# Editing a nanobody against a PadR-family domain

The target, the N-terminal domain of a PadR-family transcription regulator, presents a chemically mixed site. Aromatic and aliphatic side chains on its helices lie among histidines, arginines and glutamates, so a binder has to cover greasy surface while accommodating the polar groups around it.

Target sequence: MTLNRKFFLGFIRIHILHKASQGEIYGVQMIKELENHGYEVSPGTMYPILHALEREGFLKSRKENVQGKIRKYYRITGKGQKILTESRKKVSELTREIMV

Starting nanobody: QVQLVESGGGSVQAGGSLRLSCAASGSISRFFAVGWFRQAPGKEREGVAALVIAIDVTYYANSVKGRFTVSLDNAKNTVYLQMNSLKPEDTALYYCAALDAKSLRSSSGPGYLYWGQGTQVTVSA

Structure prediction before any mutation:
């Protein structure tokens, strides 16, 4: 895996946390959101990432019956918000270095 | 393929304001970041401000913090640089540049920038 691919996957995690800080999210919604920003992320990549973020304590899920189907909603936790804040500072610093 | 066009430059007296525009030919939401750079005669080009579009993270050079604000209008495919309390040392040719989100996957790295032609800002004492 190239260095840029490790950065890309890390940015996807930050992007998920960013959207989760604005309100509850779910898998299909996030795939569409990333696609709108030019990031192609399959369900086979998205759902393991969401699972990992919950296992790490950055997201918390709940299930809801939506029109007869179970949908898993994720919200950001206090731990997730702390990591998001730190990560945003690092992204800002990296952006300065990449674009100078 | 992607074109960036700056506008809004001009001449203003110290203490004045200008708003620069960076209009993109394609969907601006697909960029990872858009940055503003400036180059004064005889000086190296320097980064002024940047916006990481998808997560709304901003960066400002120390020399412009509190005076300049970067913002995005998705509907107009335009990034703005609001410049307030302008000083003679802000005189420069201002450029916008964009980093494509797909460049983050490239083995050659995220260093691919699309540059505009620049717009002149002149601040008189």
């Amino acid at each position: 895996m190239t260095l840029n691919r490790k950065f890309f996957l890390g940015f996807i995690r930050i992007h998920i946390l960013h959207k989760a800080s604005q309100g509850e999210i779910y898998g299909v919604q996030m795939i569409k959101e990333l696609e709108n920003h030019g990031y192609e992320v399959s369900p086979g990549t998205m759902y393991p990432i969401l699972h990992a973020l919950e296992r790490e304590g950055f997201l918390k899920s709940r299930k809801e019956n939506v029109q007869g189907k179970i949908r898993k909603y994720y919200r950001i936790t206090g731990k997730g918000q702390k990591i998001l804040t730190e990560s945003r500072k690092k992204v800002s610093e990296l952006t300065r270095e990449i674009m100078v | 393929q992607v074109q960036l066009v700056e506008s809004g430059g001009g001449s203003v007296q110290a203490g004045g304001s200008l708003r620069l525009s960076c209009a993109a030919s394609g969907s601006i939401s697909r960029f990872f970041a858009v940055g503003w750079f400036r180059q004064a005669p005889g000086k190296e080009r320097e980064g002024v401000a940047a916006l990481v579009i998808a997560i709304d993270v901003t960066y400002y050079a120390n020399s412009v913090k509190g005076r300049f604000t970067v913002s995005l209008d998705n509907a107009k495919n335009t990034v703005y640089l609001q410049m307030n309390s302008l000083k003679p040392e802000d005189t420069a040719l201002y450029y916008c540049a964009a980093l494509d989100a797909k460049s983050l996957r490239s083995s050659s790295g995220p260093g691919y920038l699309y540059w505009g032609q620049g717009t002149q800002v002149t601040v008189s004492a």

All structures and outcomes here are computational predictions, untested by experiment. Residues are numbered sequentially along each chain, not by an antibody scheme. Every edit is in the nanobody, and each trial is compared with the parent, the best design so far. Edits carry forward only when they improve on it.

## Trial 1: K102R

K102R is predicted to be harmless. The CDR3 lysine only grazes target G38, and arginine finds no lasting partner. The charge is preserved and there is little contact to lose, which probably explains the tolerance.

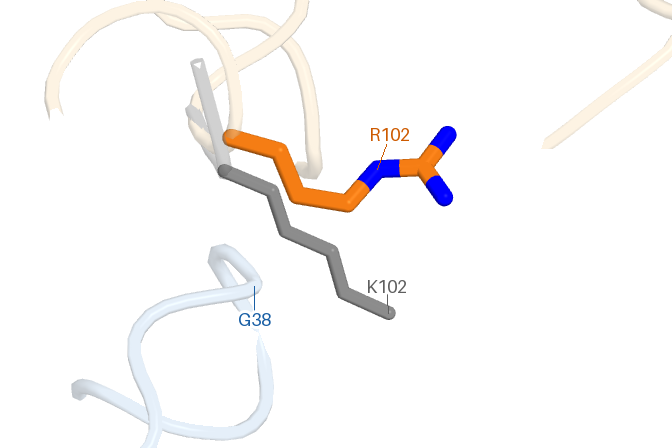
K102R near target G38, with the old side chain gray, the new one orange and target residues blue. These views use one predicted model apiece and draw its polar contacts as dashes; a bond that most other predictions lack is treated as absent in the text.

## Trial 2: L104V

Predicted binding is essentially unchanged by L104V. Leucine and the shorter valine both rest against target F7, so in this parent either hydrophobic side chain seems adequate at this CDR3 position.

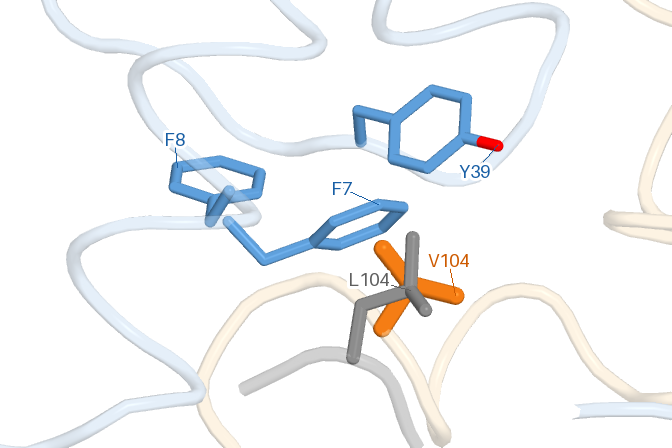
L104V with target F7, F8 and Y39.

## Trial 3: V57I + Y59K

Together, V57I + Y59K are predicted to diminish binding. In CDR2, isoleucine keeps valine's contacts with target R88 and S92 and adds V91. Lysine still lies against target R96, as tyrosine does, but brings like charges together. The backbone of binder T58 also loses its hydrogen bond to target S92. Repulsion is a plausible cause, though neither edit is isolated.

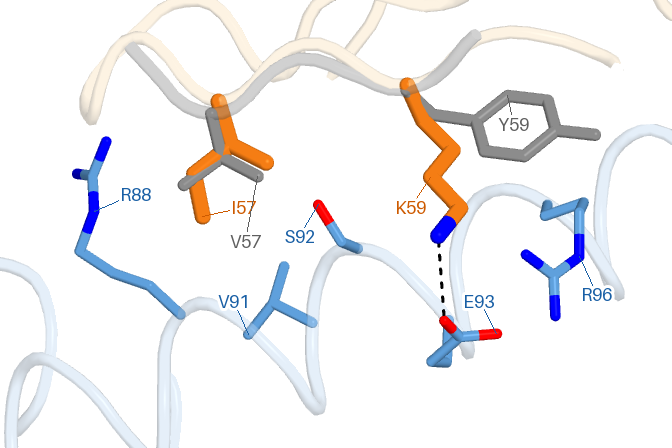
V57I + Y59K with target R88, V91, S92, E93 and R96.

## Trial 4: Y59L

Y59L is predicted to be harmful. Leucine touches target S92 and T95 as well as R96, and the backbone of binder Y60 gains a hydrogen bond to R96. However, binder T58 again loses its bond to S92, and binder R105 moves near the like-charged target R5. Leucine is neutral, which suggests that ring shape matters here as well as charge.

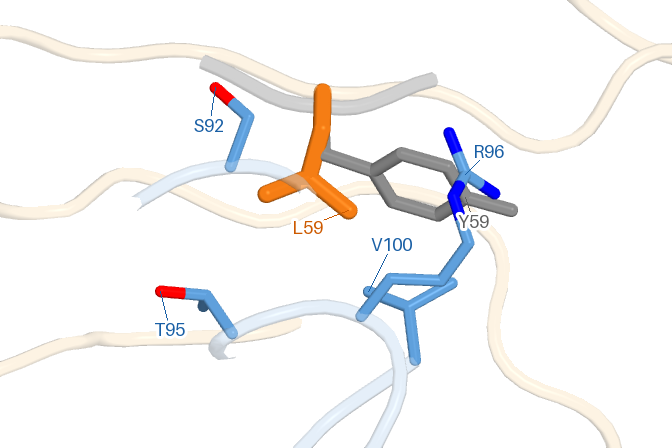
Y59L with target S92, T95, R96 and V100.

## Trial 5: P110L

P110L is predicted to boost binding. The CDR3 proline has no stable contact, whereas leucine reaches target F7 and I98, and binder Y112 now settles against target M99. Covering this hydrophobic surface probably helps, as may freeing the loop from proline's constraint. This design becomes the parent.

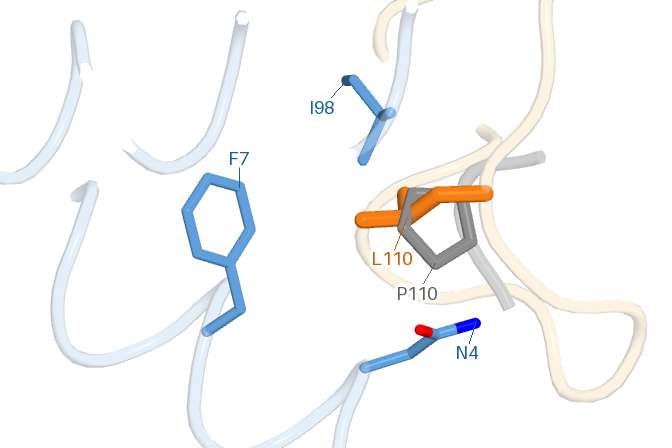
P110L with target N4, F7 and I98.

## Trial 6: R30M + A54D

The pair R30M + A54D is predicted to be very harmful. In CDR1, methionine keeps contact with target H37 and touches G38, but cannot make arginine's hydrogen bond to the backbone of target E35. In CDR2, alanine sits against target H37; aspartate also meets F11 and H15 and hydrogen-bonds to Y39. Binder L104 loses target F11. Burying a carboxylate among rings may cost more than the new bond repays, but either edit could be responsible.

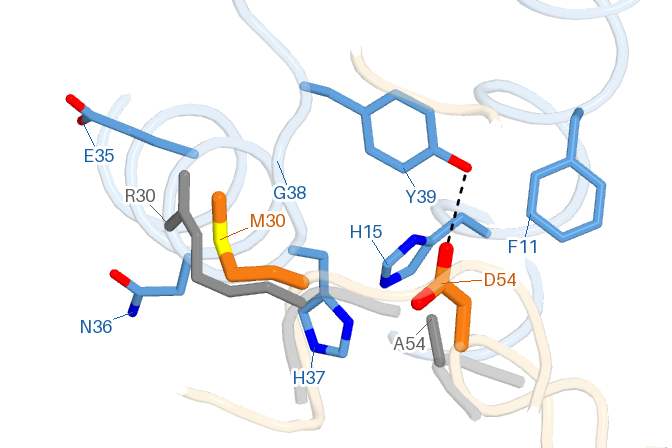
R30M + A54D with target F11, H15, E35, H37 and Y39.

## Trial 7: L104P

L104P is predicted to diminish binding. In the current parent, leucine nestles among target F7, F8, F11 and Y39, and proline holds none of them. Binder Y59, R105 and Y112 also lose target T95, F8 and M99, respectively. Proline probably both vacates the aromatic cluster and distorts CDR3.

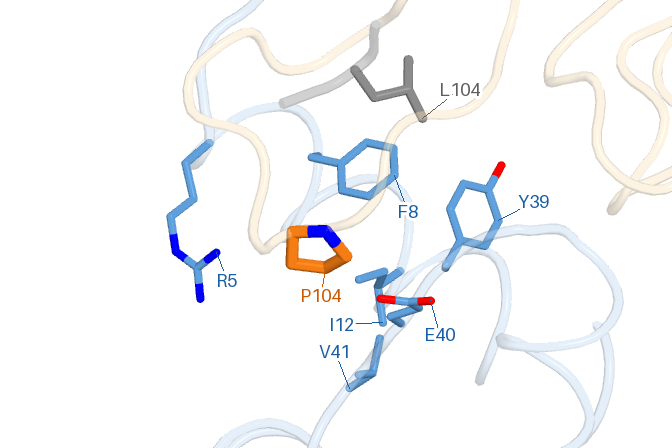
L104P with target R5, F8, I12, Y39, E40 and V41, the old binder superimposed on the new pose.

## Trial 8: S29H + Y112V

A harmful effect is predicted for S29H + Y112V. The CDR1 histidine preserves serine's backbone hydrogen bond to target H37 and adds packing there. In CDR3, valine loses tyrosine's contact with target M99, while binder L104 slips off target F11. Lost hydrophobic coverage is a likely explanation, although the edits cannot be separated.

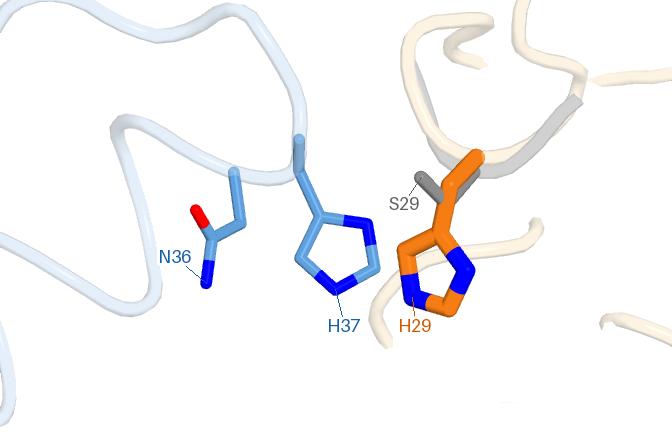
S29H with target N36 and H37.

## Trial 9: I55T

I55T is predicted to diminish binding sharply. The CDR2 isoleucine fits among target F11, H15, H18 and V91, with its backbone hydrogen-bonded to R88. With threonine, the complex has no reliable predicted arrangement, so new contacts cannot be assigned. Threonine is also branched, but smaller and polar, suggesting that this pocket needs hydrophobic bulk.

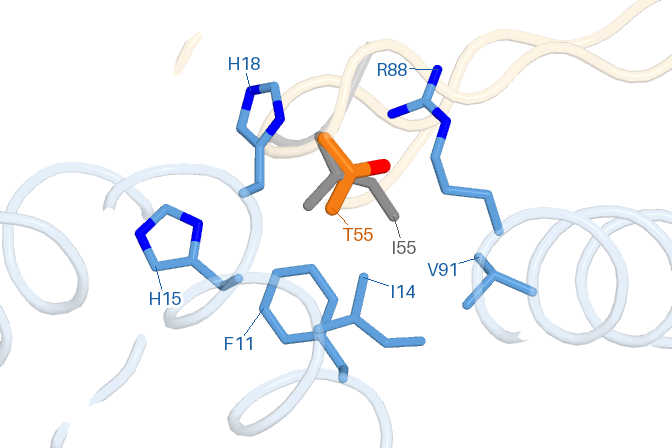
I55T with target F11, I14, H15, H18, R88 and V91.

## Trial 10: L104V

On the current parent, L104V is predicted to be harmful. Valine reaches only target F7, giving up leucine's contacts with F8, F11 and Y39. The same edit is neutral in trial 2, where leucine itself engages only F7. P110L appears to seat the loop so that leucine's extra length counts: an edit's effect can depend on its background.

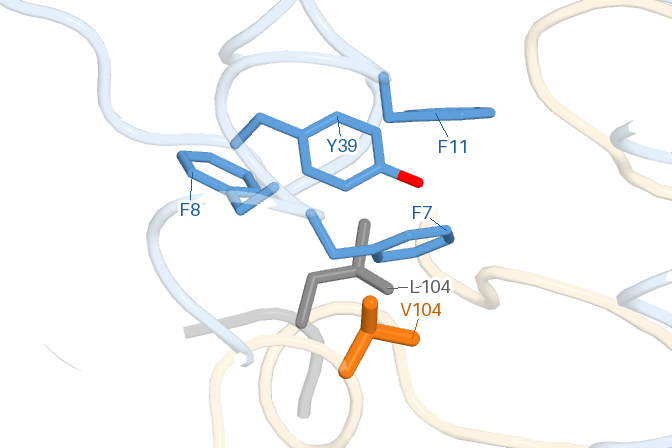
L104V with target F7, F8, F11 and Y39.

## Trial 11: Y112Q

Y112Q is predicted to be severely harmful. Glutamine fails to keep tyrosine's contact with target M99, and binder R30, over in CDR1, loses its packing against target H37. A flexible polar amide is probably a poor substitute for a ring beside methionine, and the distant loss suggests a wider shift.

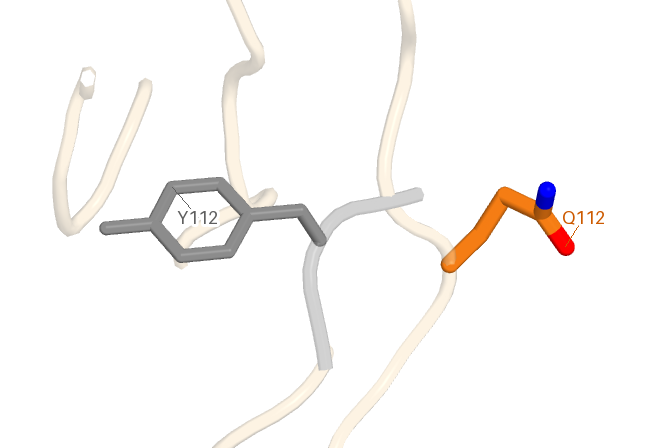
Y112Q, with the old binder superimposed on the new pose and no target residue near enough to draw.

## Trial 12: V57N

Binding is predicted to diminish with V57N. Valine lies against target R88, V91 and S92. Asparagine still touches R88 and V91 and hydrogen-bonds to R88 and S92, but the backbone of binder D56 loses its own bond to R88. Binder A50 and Y59 also lose target M99 and T95, respectively. The new bonds apparently fail to pay for dehydrating the amide and disturbing CDR2.

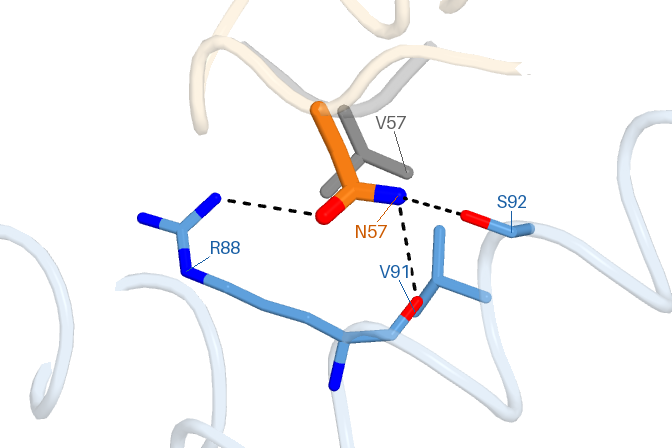
V57N with target R88, V91 and S92.

## Trial 13: Y59R

Y59R is predicted to be harmful. Tyrosine now spans target T95, R96 and M99, while arginine keeps only R96, with which it shares a positive charge. Binder T58 loses its bond to target S92, and binder V57 and L104 lose target V91 and F11, respectively. Lysine, leucine and arginine all accompany loss of the T58 bond, so the ring may hold this stretch in place.

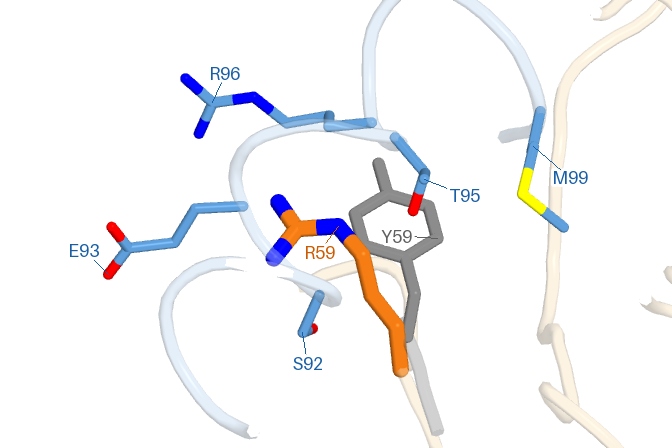
Y59R with target S92, E93, T95, R96 and M99.

## Trial 14: Y112F

Y112F is predicted to be helpful. Phenylalanine keeps target M99 and adds I98, while binder A54 gains target H15 and binder L110 gains target L94. Dropping the hydroxyl probably lets the ring sit better on this nonpolar patch, which valine and glutamine fail to hold. The edit joins P110L in the parent.

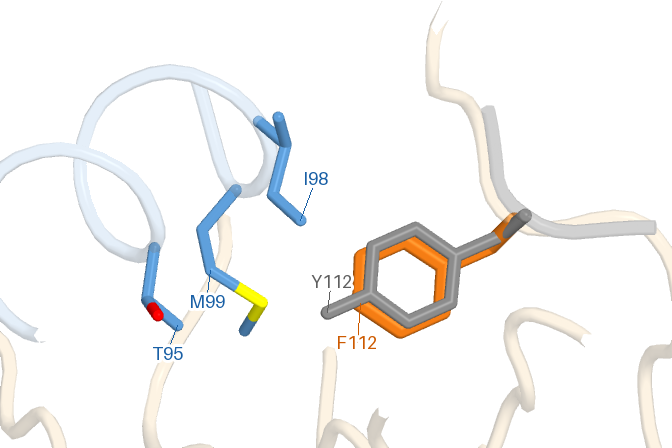
Y112F with target T95, I98 and M99.

## Trial 15: R105Q

R105Q is predicted to be harmless. The CDR3 arginine leans on target F8. Glutamine keeps that contact, adds Y39 and E40, and hydrogen-bonds to the E40 backbone, while binder L110 loses target L94. Positive charge seems dispensable here, but the extra contacts bring no net gain.

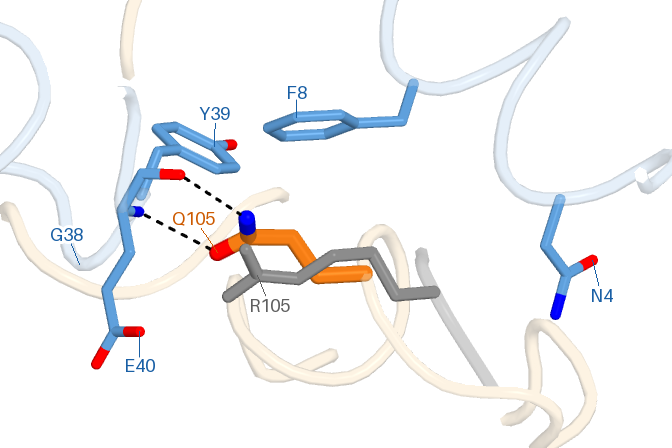
R105Q with target N4, F8, G38, Y39 and E40.

## Trial 16: A33L + L99I

A boost in binding is predicted for A33L + L99I. In CDR1, leucine reaches target T95, where alanine makes no sustained contact. In CDR3, isoleucine only brushes target I98, like the leucine it replaces. Binder V52 gives up T95, and binder L110 loses target L94. Better filling near T95 or a reshaped CDR3 base could contribute, but neither edit can be credited alone. Both pass into the parent.

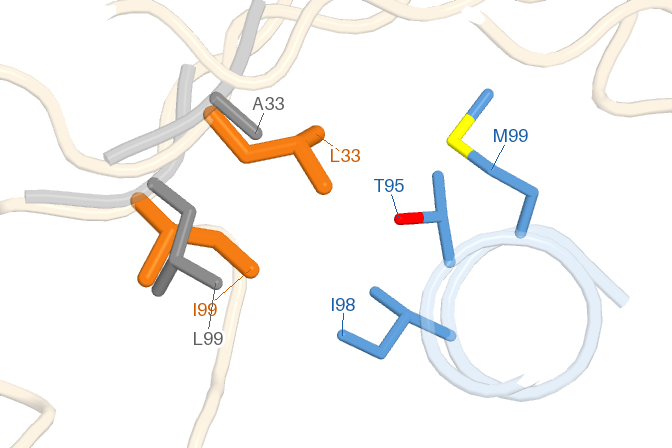
A33L + L99I with target T95, I98 and M99.

## Trial 17: R30Q + L33I

R30Q + L33I leave predicted binding about level. Glutamine forfeits arginine's hydrogen bond to the target E35 backbone and its packing on H37 and G38, merely skimming N36 and H37. Isoleucine keeps leucine's contact with target T95. The arginine therefore seems replaceable, at least in this combination.

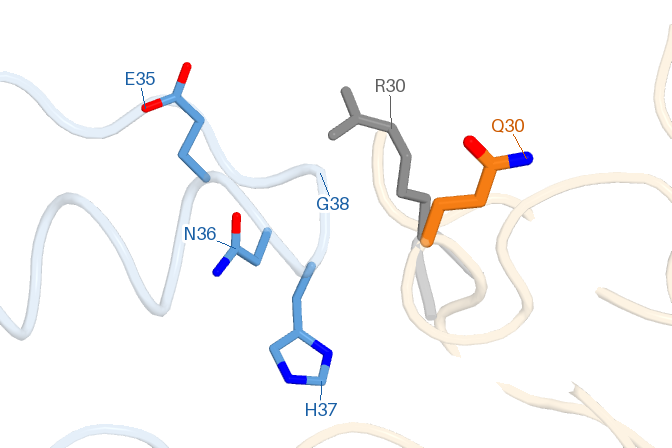
R30Q with target E35, N36, H37 and G38.

## Trial 18: Y59F + S106G

The combination Y59F + S106G is predicted to be harmless. Phenylalanine covers target T95, R96 and M99 just as tyrosine does, consistent with the ring mattering more than the hydroxyl. In CDR3, serine has no persistent contact, and glycine's backbone hydrogen-bonds to target N4 without an overall benefit.

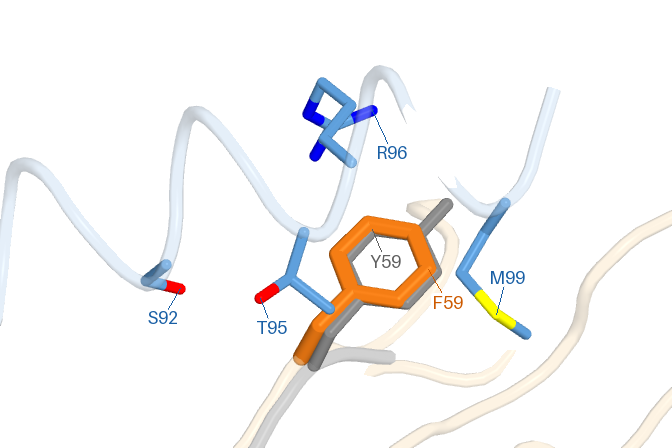
Y59F with target S92, T95, R96 and M99.

## Trial 19: L33T

L33T makes no appreciable difference to predicted binding, even though threonine loses leucine's contact with target T95. That contact is thus a doubtful explanation for the gain in trial 16, which the contacts leave unexplained.

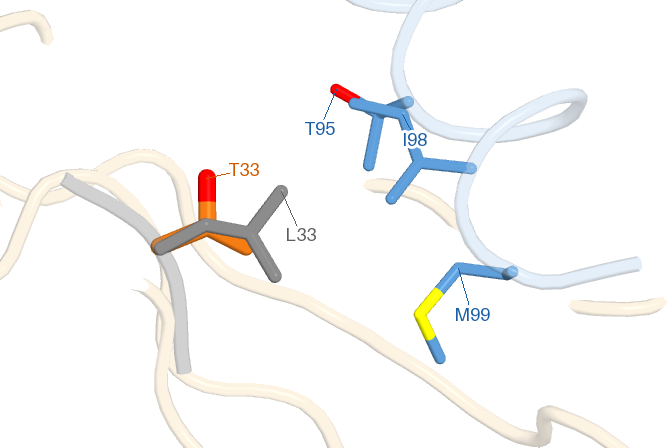
L33T with target T95, I98 and M99.

## The resulting design

The best design comes from trial 16 and carries A33L + L99I + P110L + Y112F. It is predicted to bind far better than the starting nanobody, with a confidently modelled interface.

Final sequence: QVQLVESGGGSVQAGGSLRLSCAASGSISRFFLVGWFRQAPGKEREGVAALVIAIDVTYYANSVKGRFTVSLDNAKNTVYLQMNSLKPEDTALYYCAAIDAKSLRSSSGLGFLYWGQGTQVTVSA

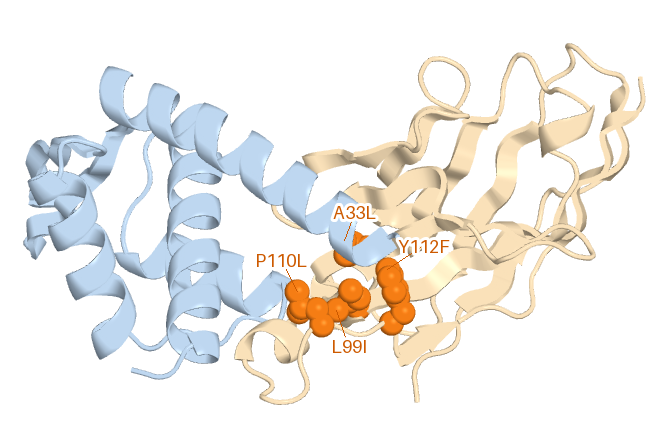
The final complex, with the target pale blue, the binder pale orange and side chains that differ from the start as orange spheres.

## What this target wants

The predictions favor hydrophobic side chains of sufficient reach in CDR2 and CDR3. Binder position 55 calls for a bulky aliphatic residue, here isoleucine, among target F11, I14, H15, H18 and V91. Leucine suits position 110 beside target F7 and, once that is in place, position 104 among target F7, F8, F11 and Y39. Phenylalanine is the best residue tried at 112, against target I98 and M99.

Along the target helix from R88 to M99, the predictions favor valine over asparagine at binder position 57 and an aromatic ring at 59, with the backbone hydrogen bonds of binder D56 and T58 intact. Positions 33, 102 and 105 look more permissive, as do 30 and 106 in the neutral pairs tried.

The edits to avoid are polar replacements at 55, 57 or 112, shortening or proline at 104, and positive charge beside target R96. Aspartate at 54 is suspect but is never tried alone. On this site, added hydrogen bonds do not by themselves predict stronger binding, particularly when they displace hydrophobic packing.